Student: The target is a YbaK/aminoacyl-tRNA synthetase-associated domain-containing protein.

Target sequence: MATEDLTRALDEAGAAYELLTHAHTESALAEAQALGLSADDVAKTLIVKIAEGYLRAVVLASCRLDERKVRDVTGGSKKDIHLAAEDDLRRDYPDFELGAVPPVGGSRRDAVIVDSRVNARESVVLEAGSHDQSVRIATADLVRAAGAEVADICRED

Starting minibinder: MSLRERFKGKTAVEVLQIAKEEKLYKHADEVIKIMMEIYKENGIAYQYYADKILAQADEFFEDNQ

Modelled complex:
């Protein structure tokens, strides 16, 4: 079960969470709507391909990732750092439904960056590996469980 | 005709392709805004794809400013 990979990781970290089941959704914005939440209450996990593997970038559903800021945080080059392609996700994240990769869990151990706007929230809801399940978690617990770096990685637009 | 009227009915990918072909370098902010409006108006089957295409647009305009 894709969600079990996430909850196992949270359990091992001693993180409390609330599992939420909802109608099938295919975006973080649709997830917010299905749960009666603001887009500022829901986070999305974006997989960034880097020179040697991937990192997981956690940003609010209302925000857009700034790849340039990710390069600044990681020290990587423009050539090497981009959002992962669909084929990369299918190949390297088979434990999770496409577009529902959570910030922690599964067979990979990726570096995690949590955007400062997510960290400023007391809690957020995030995708739990499938299109019909989400997790609400305190942001402090998310950062700790993921061993995440907190940085500004979103566009100001 | 405004860019918004020109791009009515097009996908965000199509908008970006036209912006590249016509070298709309000085209209970056408007093109990005229109692409975001298209995703908002038409729903997004996968949020990941919207973020990826918008990141490609950002890179294109940054490279050609």
């Amino acid at each position: 079960m894709a969600t079990e990979d996430l909850t196992r990781a949270l359990d091992e970290a001693g993180a409390a969470y609330e599992l939420l089941t909802h109608a099938h959704t295919e975006s973080a914005l649709a997830e917010a709507q299905a749960l009666g939440l603001s887009a500022d209450d829901v986070a999305k996990t974006l997989i960034v391909k880097i020179a040697e593997g991937y990192l997981r970038a956690v940003v609010l559903a209302s925000c857009r990732l700034d790849e340039r800021k990710v390069r600044d945080v990681t020290g990587g080059s423009k050539k090497d750092i981009h959002l992962a392609a669909e084929d990369d996700l299918r190949r390297d994240y088979p434990d999770f439904e496409l577009g529902a990769v959570p910030p922690v869990g599964g067979s990979r151990r990726d570096a995690v960056i949590v955007d400062s706007r997510v960290n400023a929230r007391e809690s957020v809801v995030l995708e739990a590996g499938s299109h019909d399940q989400s997790v609400r978690i305190a942001t402090a617990d998310l950062v700790r469980a993921a061993g995440a770096e907190v940085a500004d990685i979103c566009r100001e637009d | 005709m405004s860019l918004r009227e020109r791009f009515k009915g097009k996908t965000a990918v199509e908008v970006l392709q036209i912006a590249k072909e016509e070298k709309l370098y000085k209209h970056a902010d408007e093109v990005i805004k229109i692409m975001m409006e298209i995703y908002k108006e038409n729903g997004i089957a996968y949020q990941y794809y919207a973020d990826k295409i918008l990141a490609q647009a950002d890179e294109f305009f940054e490279d050609n400013q």

Tutor: All structures and binding outcomes here are computed predictions, not measurements.

Student: What does changing the binder's Glu59 to Arg do?

Tutor: The mutant ranks higher and becomes the template. The starting design has no reliable placement, whereas Arg59, in helix 4, hydrogen-bonds to the backbone of target Lys78 and Ile81. Arginine offers donors that glutamate lacks, which may explain the gain.

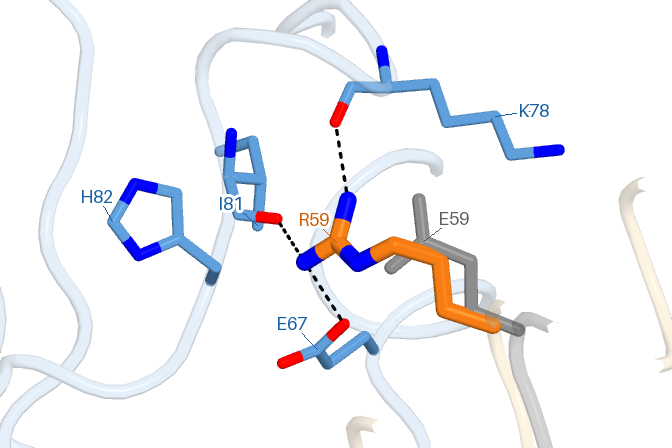
Glu59 to Arg, old side chain gray and new orange, with target Glu67, Lys78, Ile81 and His82 blue. Dashes in these pictures mark polar contacts in a single prediction; the discussion ignores those that don't recur across predictions.

Student: And Asp51 to Leu, in the same helix?

Tutor: It scores far below the template. Asp51 forms a salt bridge with target Lys44 and rests against target Leu46. Leucine cannot pair charges, and the binder's placement becomes uncertain.

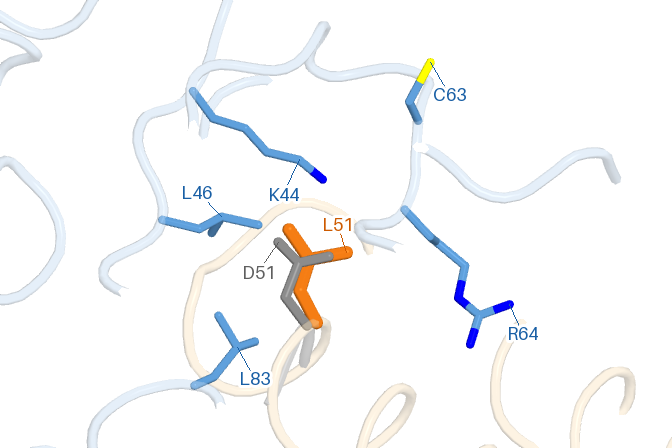
Asp51 to Leu, overlaid on the template's pose near target Lys44 and Leu46.

Student: What about nearby Leu54 to Tyr?

Tutor: That ranks lower. Leu54 lies against target Arg64, where a larger ring may fit poorly, but the mutant's pose is too uncertain to tell.

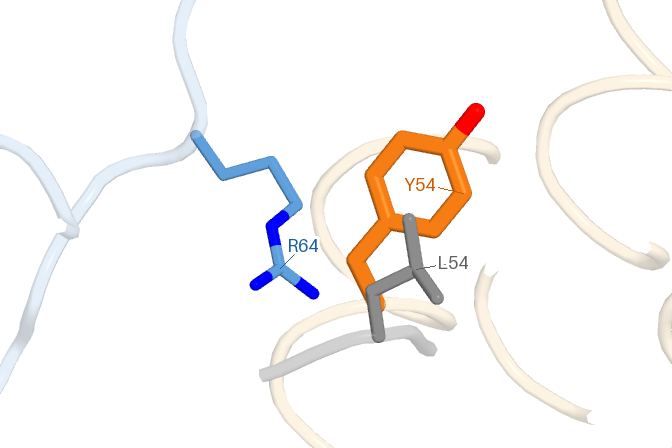
Leu54 to Tyr beside target Arg64.

Student: Suppose helix 4 takes Ala55 to Asp together with Asp63 to Glu?

Tutor: The pair is expected to hurt greatly. In the template, Ala55 grazes target Glu67 and Leu83, while Asp63 pairs with target Lys78. No dependable pose remains. Asp55 might repel that glutamate, though neither change is isolated.

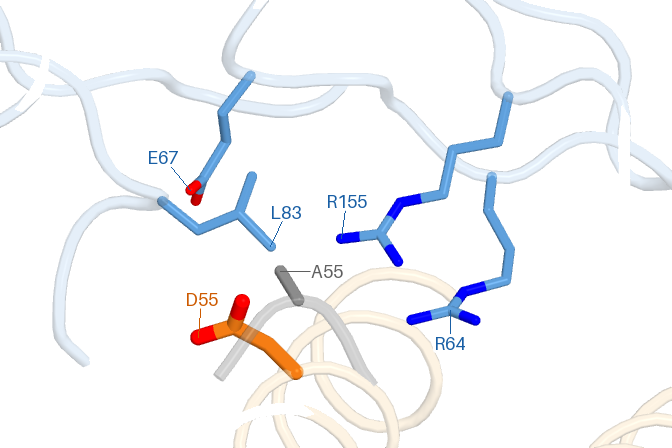
Ala55 to Asp near target Glu67 and Leu83.

Student: How do Tyr48 to Ile and Asp51 to Tyr fare together?

Tutor: They underperform badly in silico. Tyr48, in helix 4, touches target Leu46 and Leu89 and hydrogen-bonds to the backbone of target Ile47 and Ala84. The mutant gives up that ring and hydroxyl, plus the charge facing target Lys44, and cannot be placed reliably. Either change could be responsible.

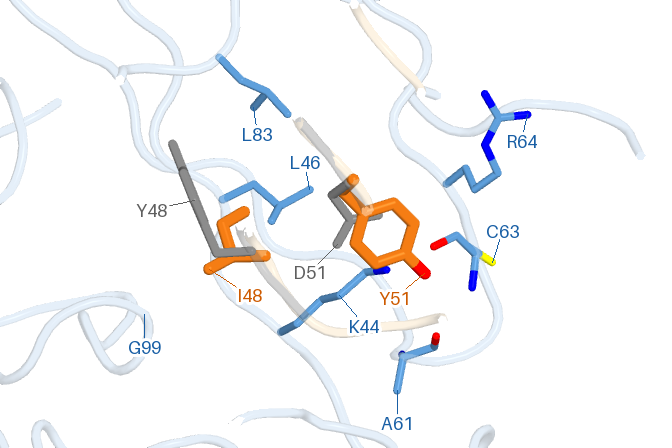
Tyr48 to Ile and Asp51 to Tyr, overlaid on the template's pose near target Lys44 and Leu46.

Student: What happens with Asp51 to Glu?

Tutor: It ranks lower. The charge that pairs with target Lys44 is preserved, yet the pose becomes doubtful, suggesting that side-chain length matters too.

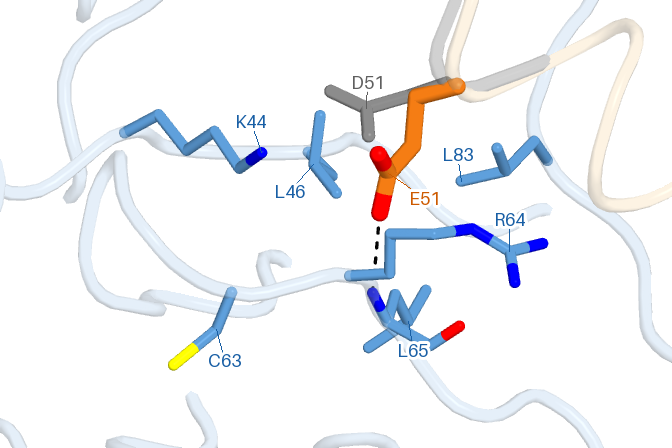
Asp51 to Glu near target Lys44 and Leu46.

Student: And Ala55 to Leu?

Tutor: This is predicted to be deleterious. Alanine only brushes target Glu67 and Leu83, and leucine yields no convincing complex, perhaps because there is little room.

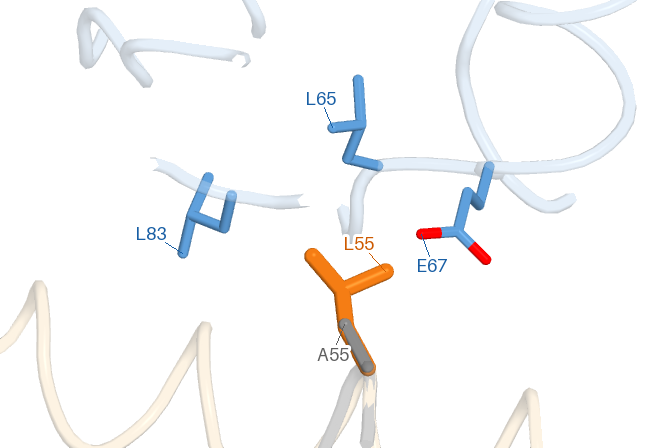
Ala55 to Leu beside target Leu65, Glu67 and Leu83.

Student: What about Gln47 to Ser, in the loop before helix 4?

Tutor: It scores far above the template and replaces it. Gln47 rests on target Ser27, while serine only skims target Glu26 and Ser27. Backbone hydrogen bonds appear from binder Tyr46 to target Lys44 and from binder Leu54 to target Arg64. However, binder Asp51 leaves target Leu46, and Arg59 loses its bonds to the target backbone. The smaller residue may let the loop settle better.

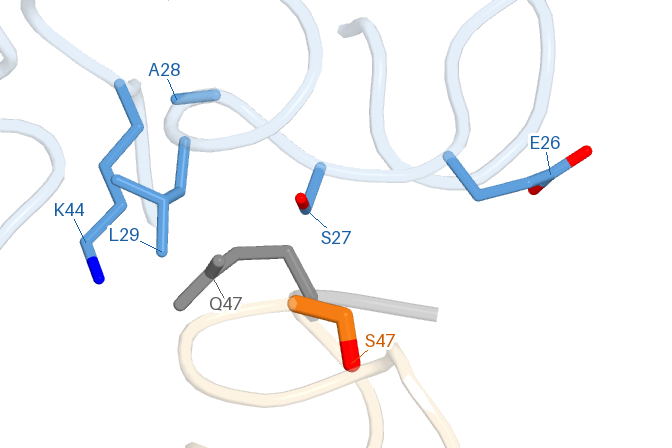
Gln47 to Ser near target Glu26, Ser27 and Lys44.

Student: How does Tyr46 to Thr with Tyr49 to Glu compare?

Tutor: This mutant outperforms the template in silico, and both changes carry forward. In the loop, Tyr46 contacts target Lys44, Ser62, Cys63 and Arg64; Thr46 instead hydrogen-bonds to the backbone of target Ala28 and Leu29 and nestles against that leucine. Binder Ala45 gains a backbone bond to target Ser27, and Asp51 regains target Leu46, though some contacts with target Arg64 and the salt bridge from binder Lys52 to target Glu86 disappear.

On helix 4, Glu49 puts a like charge near that same Glu86, which Tyr49 hardly reaches. Threonine therefore looks the likelier contributor, but this pair cannot establish that.

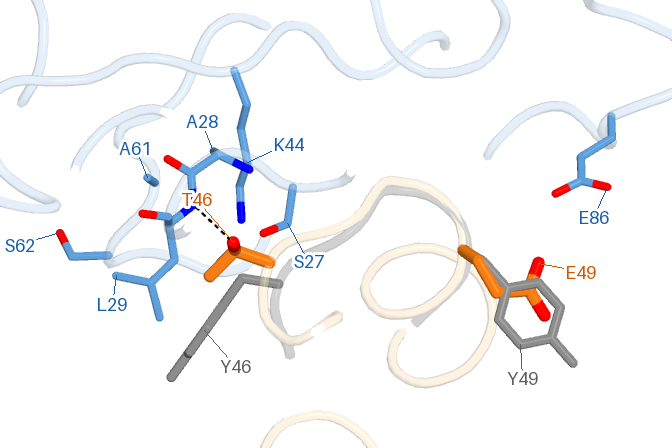
Tyr46 to Thr and Tyr49 to Glu, with target Ala28, Leu29 and Glu86.

Student: What does Asp51 to Glu do on this template?

Tutor: It ranks far lower. Glutamate keeps both the salt bridge to target Lys44 and the contact with target Leu46. Elsewhere, binder Lys52 leaves target Leu83 and binder Arg59 nears the like-charged target Arg71, though other contacts form. The longer side chain may shift the helix, but the contacts do not clearly explain so large a drop.

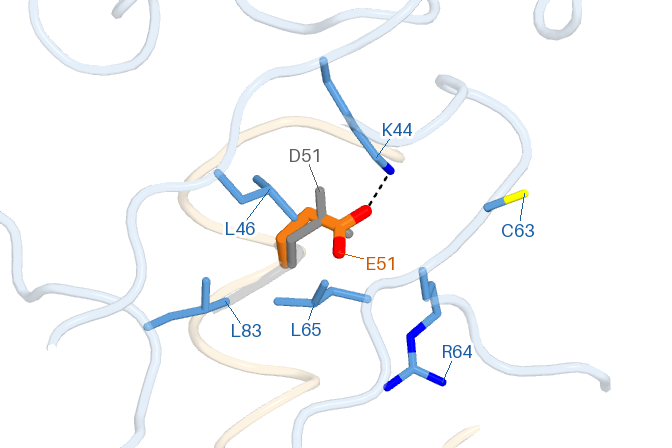
Asp51 to Glu with target Lys44, Leu46 and Leu83.

Student: And Thr46 to Phe?

Tutor: That is expected to hurt. Phenylalanine trades threonine's bonds to target Ala28 and Leu29 for the contacts tyrosine makes there, and the binder's loop loses its hold on target Ser27. This supports a role for threonine's small, hydroxyl-bearing side chain.

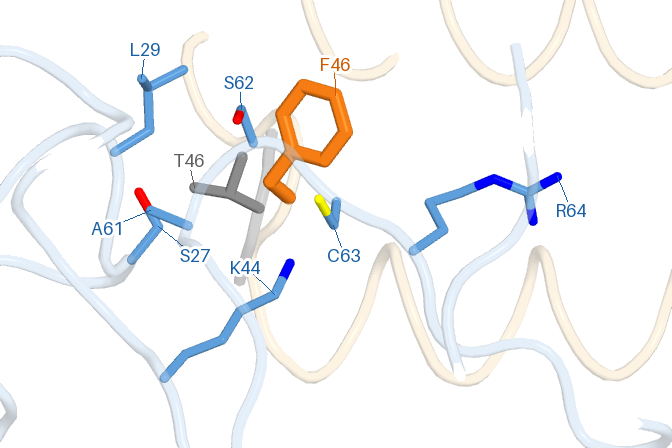
Thr46 to Phe among target Leu29, Lys44, Ser62, Cys63 and Arg64.

Student: How about Asp51 to Met?

Tutor: It falls far below the template, with no trustworthy pose. Methionine is flexible but uncharged, so losing the salt bridge to target Lys44 is a plausible cause.

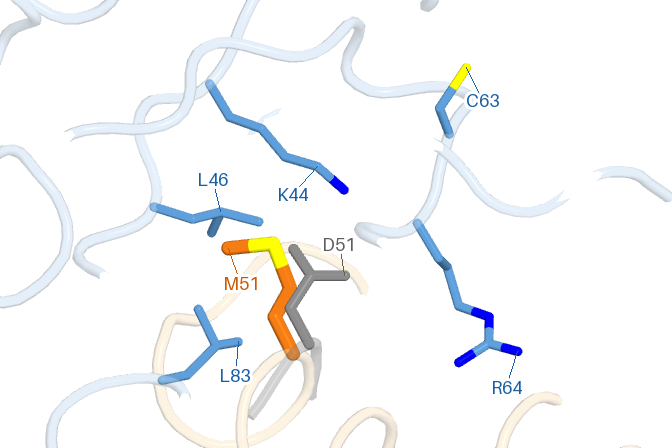
Asp51 to Met, overlaid on the template's pose near target Lys44 and Leu46.

Student: What comes of Tyr48 to Asp?

Tutor: The change is predicted to be strongly deleterious. Tyrosine sits against target Leu46, Leu89 and Gly99 while bonding to the backbone of target Ile47 and Ala84. Aspartate keeps only faint contact with target Leu46 and Gly99, and is probably too short and too charged for this largely nonpolar site.

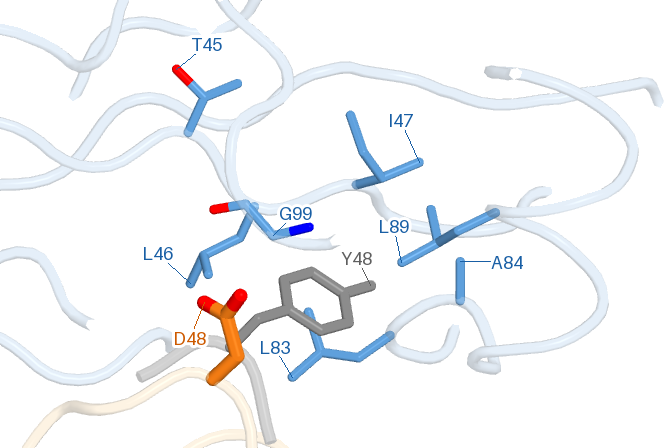
Tyr48 to Asp among target Leu46, Ile47, Ala84, Leu89 and Gly99.

Student: And Thr46 to Trp?

Tutor: It underperforms in silico. Tryptophan spreads across target Leu29, Ala39, Ala61 and Ser62, but threonine's hydrogen bonds vanish, as does the one from binder Ala45 to target Ser27. Extra packing apparently does not compensate.

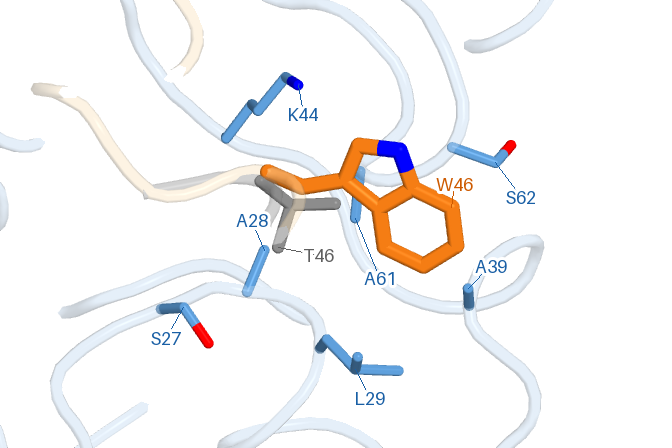
Thr46 to Trp near target Leu29, Ala39, Ala61 and Ser62.

Student: What about Glu62 to Phe, near the end of helix 4?

Tutor: It is predicted to be roughly neutral, so the template stays. Glu62 forms salt bridges with target Arg68 and Arg155 and lies along the former. Phenylalanine retains only the packing, so either those bridges add little or the ring offsets their loss.

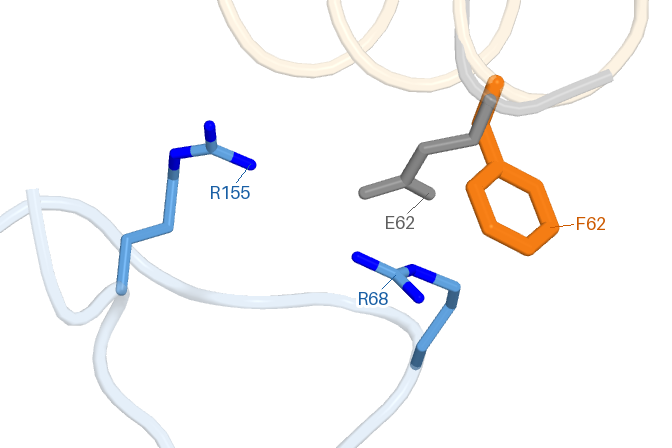
Glu62 to Phe beside target Arg68 and Arg155.

Student: Suppose Ala55 to Asp is combined with Asp58 to Arg?

Tutor: The mutant ranks much lower. Ala55 contacts target Glu67, and Asp58, a helical turn along, forms salt bridges with target Arg64 and Arg155. Both changes could bring like charges together, but no reliable pose emerges and their effects cannot be separated.

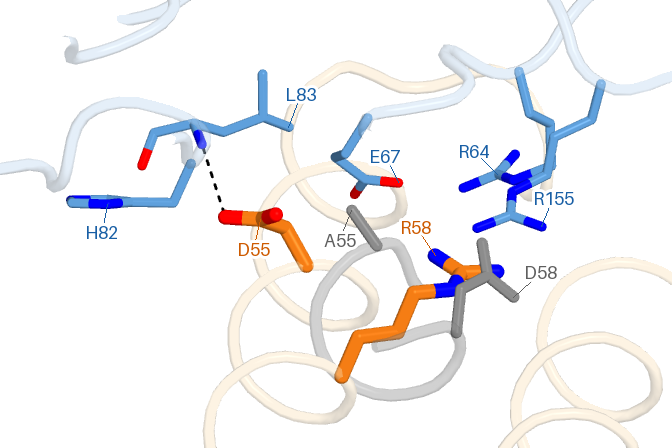
Ala55 to Asp and Asp58 to Arg, with target Arg64, Glu67 and Arg155.

Student: How does Ser47 to Leu fare?

Tutor: It is expected to hurt considerably. Serine touches target Ser27; leucine also reaches target Ala28 and Lys44 and makes a main-chain bond with target Glu26. Yet binder Ala45 and Thr46 lose their hydrogen bonds to the target. As with glutamine, bulk here seems to disturb the neighbours.

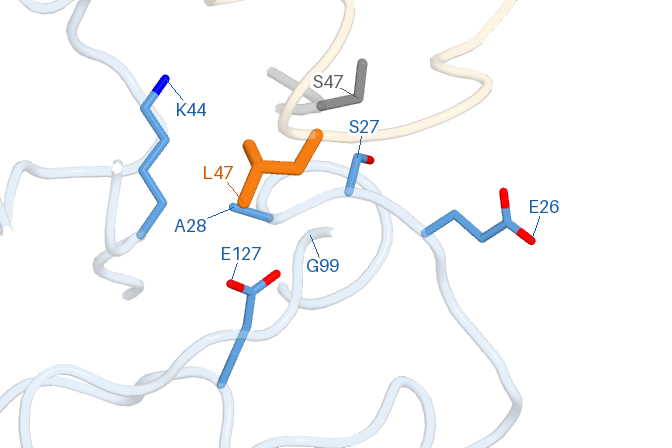
Ser47 to Leu near target Glu26, Ser27, Ala28 and Lys44.

Student: And Glu62 to Pro?

Tutor: That scores far below the template. Proline loses both salt bridges and scarcely meets target Arg68. Since phenylalanine loses those bridges at no evident cost, the likelier causes are reduced packing or proline's disruption of the helix.

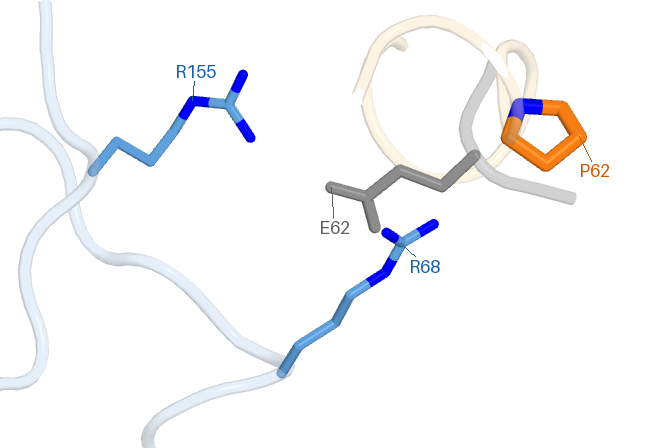
Glu62 to Pro beside target Arg68 and Arg155.

Student: Which design ranks highest overall?

Tutor: The one carrying Tyr46 to Thr, Gln47 to Ser, Tyr49 to Glu and Glu59 to Arg. It ranks far higher than the start, with a confidently predicted interface.

Its sequence: MSLRERFKGKTAVEVLQIAKEEKLYKHADEVIKIMMEIYKENGIATSYEADKILAQADRFFEDNQ

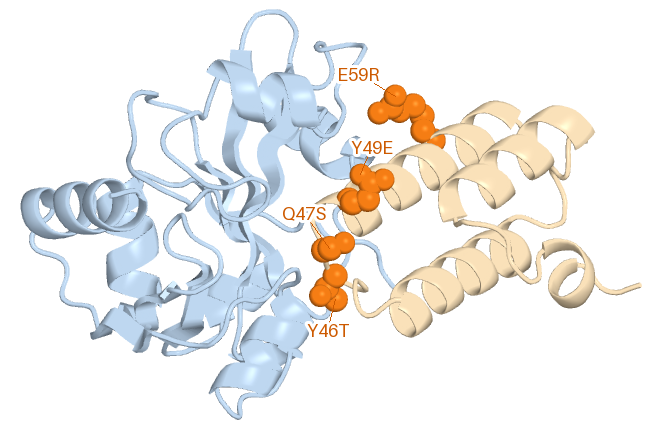
The final complex, target pale blue and binder pale orange, with side chains that differ from the start as orange spheres.

Student: What does this target want from a binder?

Tutor: The predictions favor an interface built from helix 4 and the loop before it. In that loop they prefer small polar residues: Thr46 bonding to the target backbone, and Ser47 beside target Ser27. On the helix they favor Tyr48, combining packing on the target's leucines with hydrogen bonds, and Asp51, a short acid facing target Lys44.

Farther along, the modelled charges are complementary: binder Arg59 meets target Glu67, and binder Asp58 meets target Arg64 and Arg155, although Asp58 is never changed alone. Binder Leu54 and Ala55 outrank the larger replacements tried, while position 62 accepts glutamate or phenylalanine. The value of binder Glu49 remains unresolved.

In the binder, the predictions argue against aromatics at 46, bulk at 47, aspartate at 48, a longer or uncharged residue at 51, and proline at 62.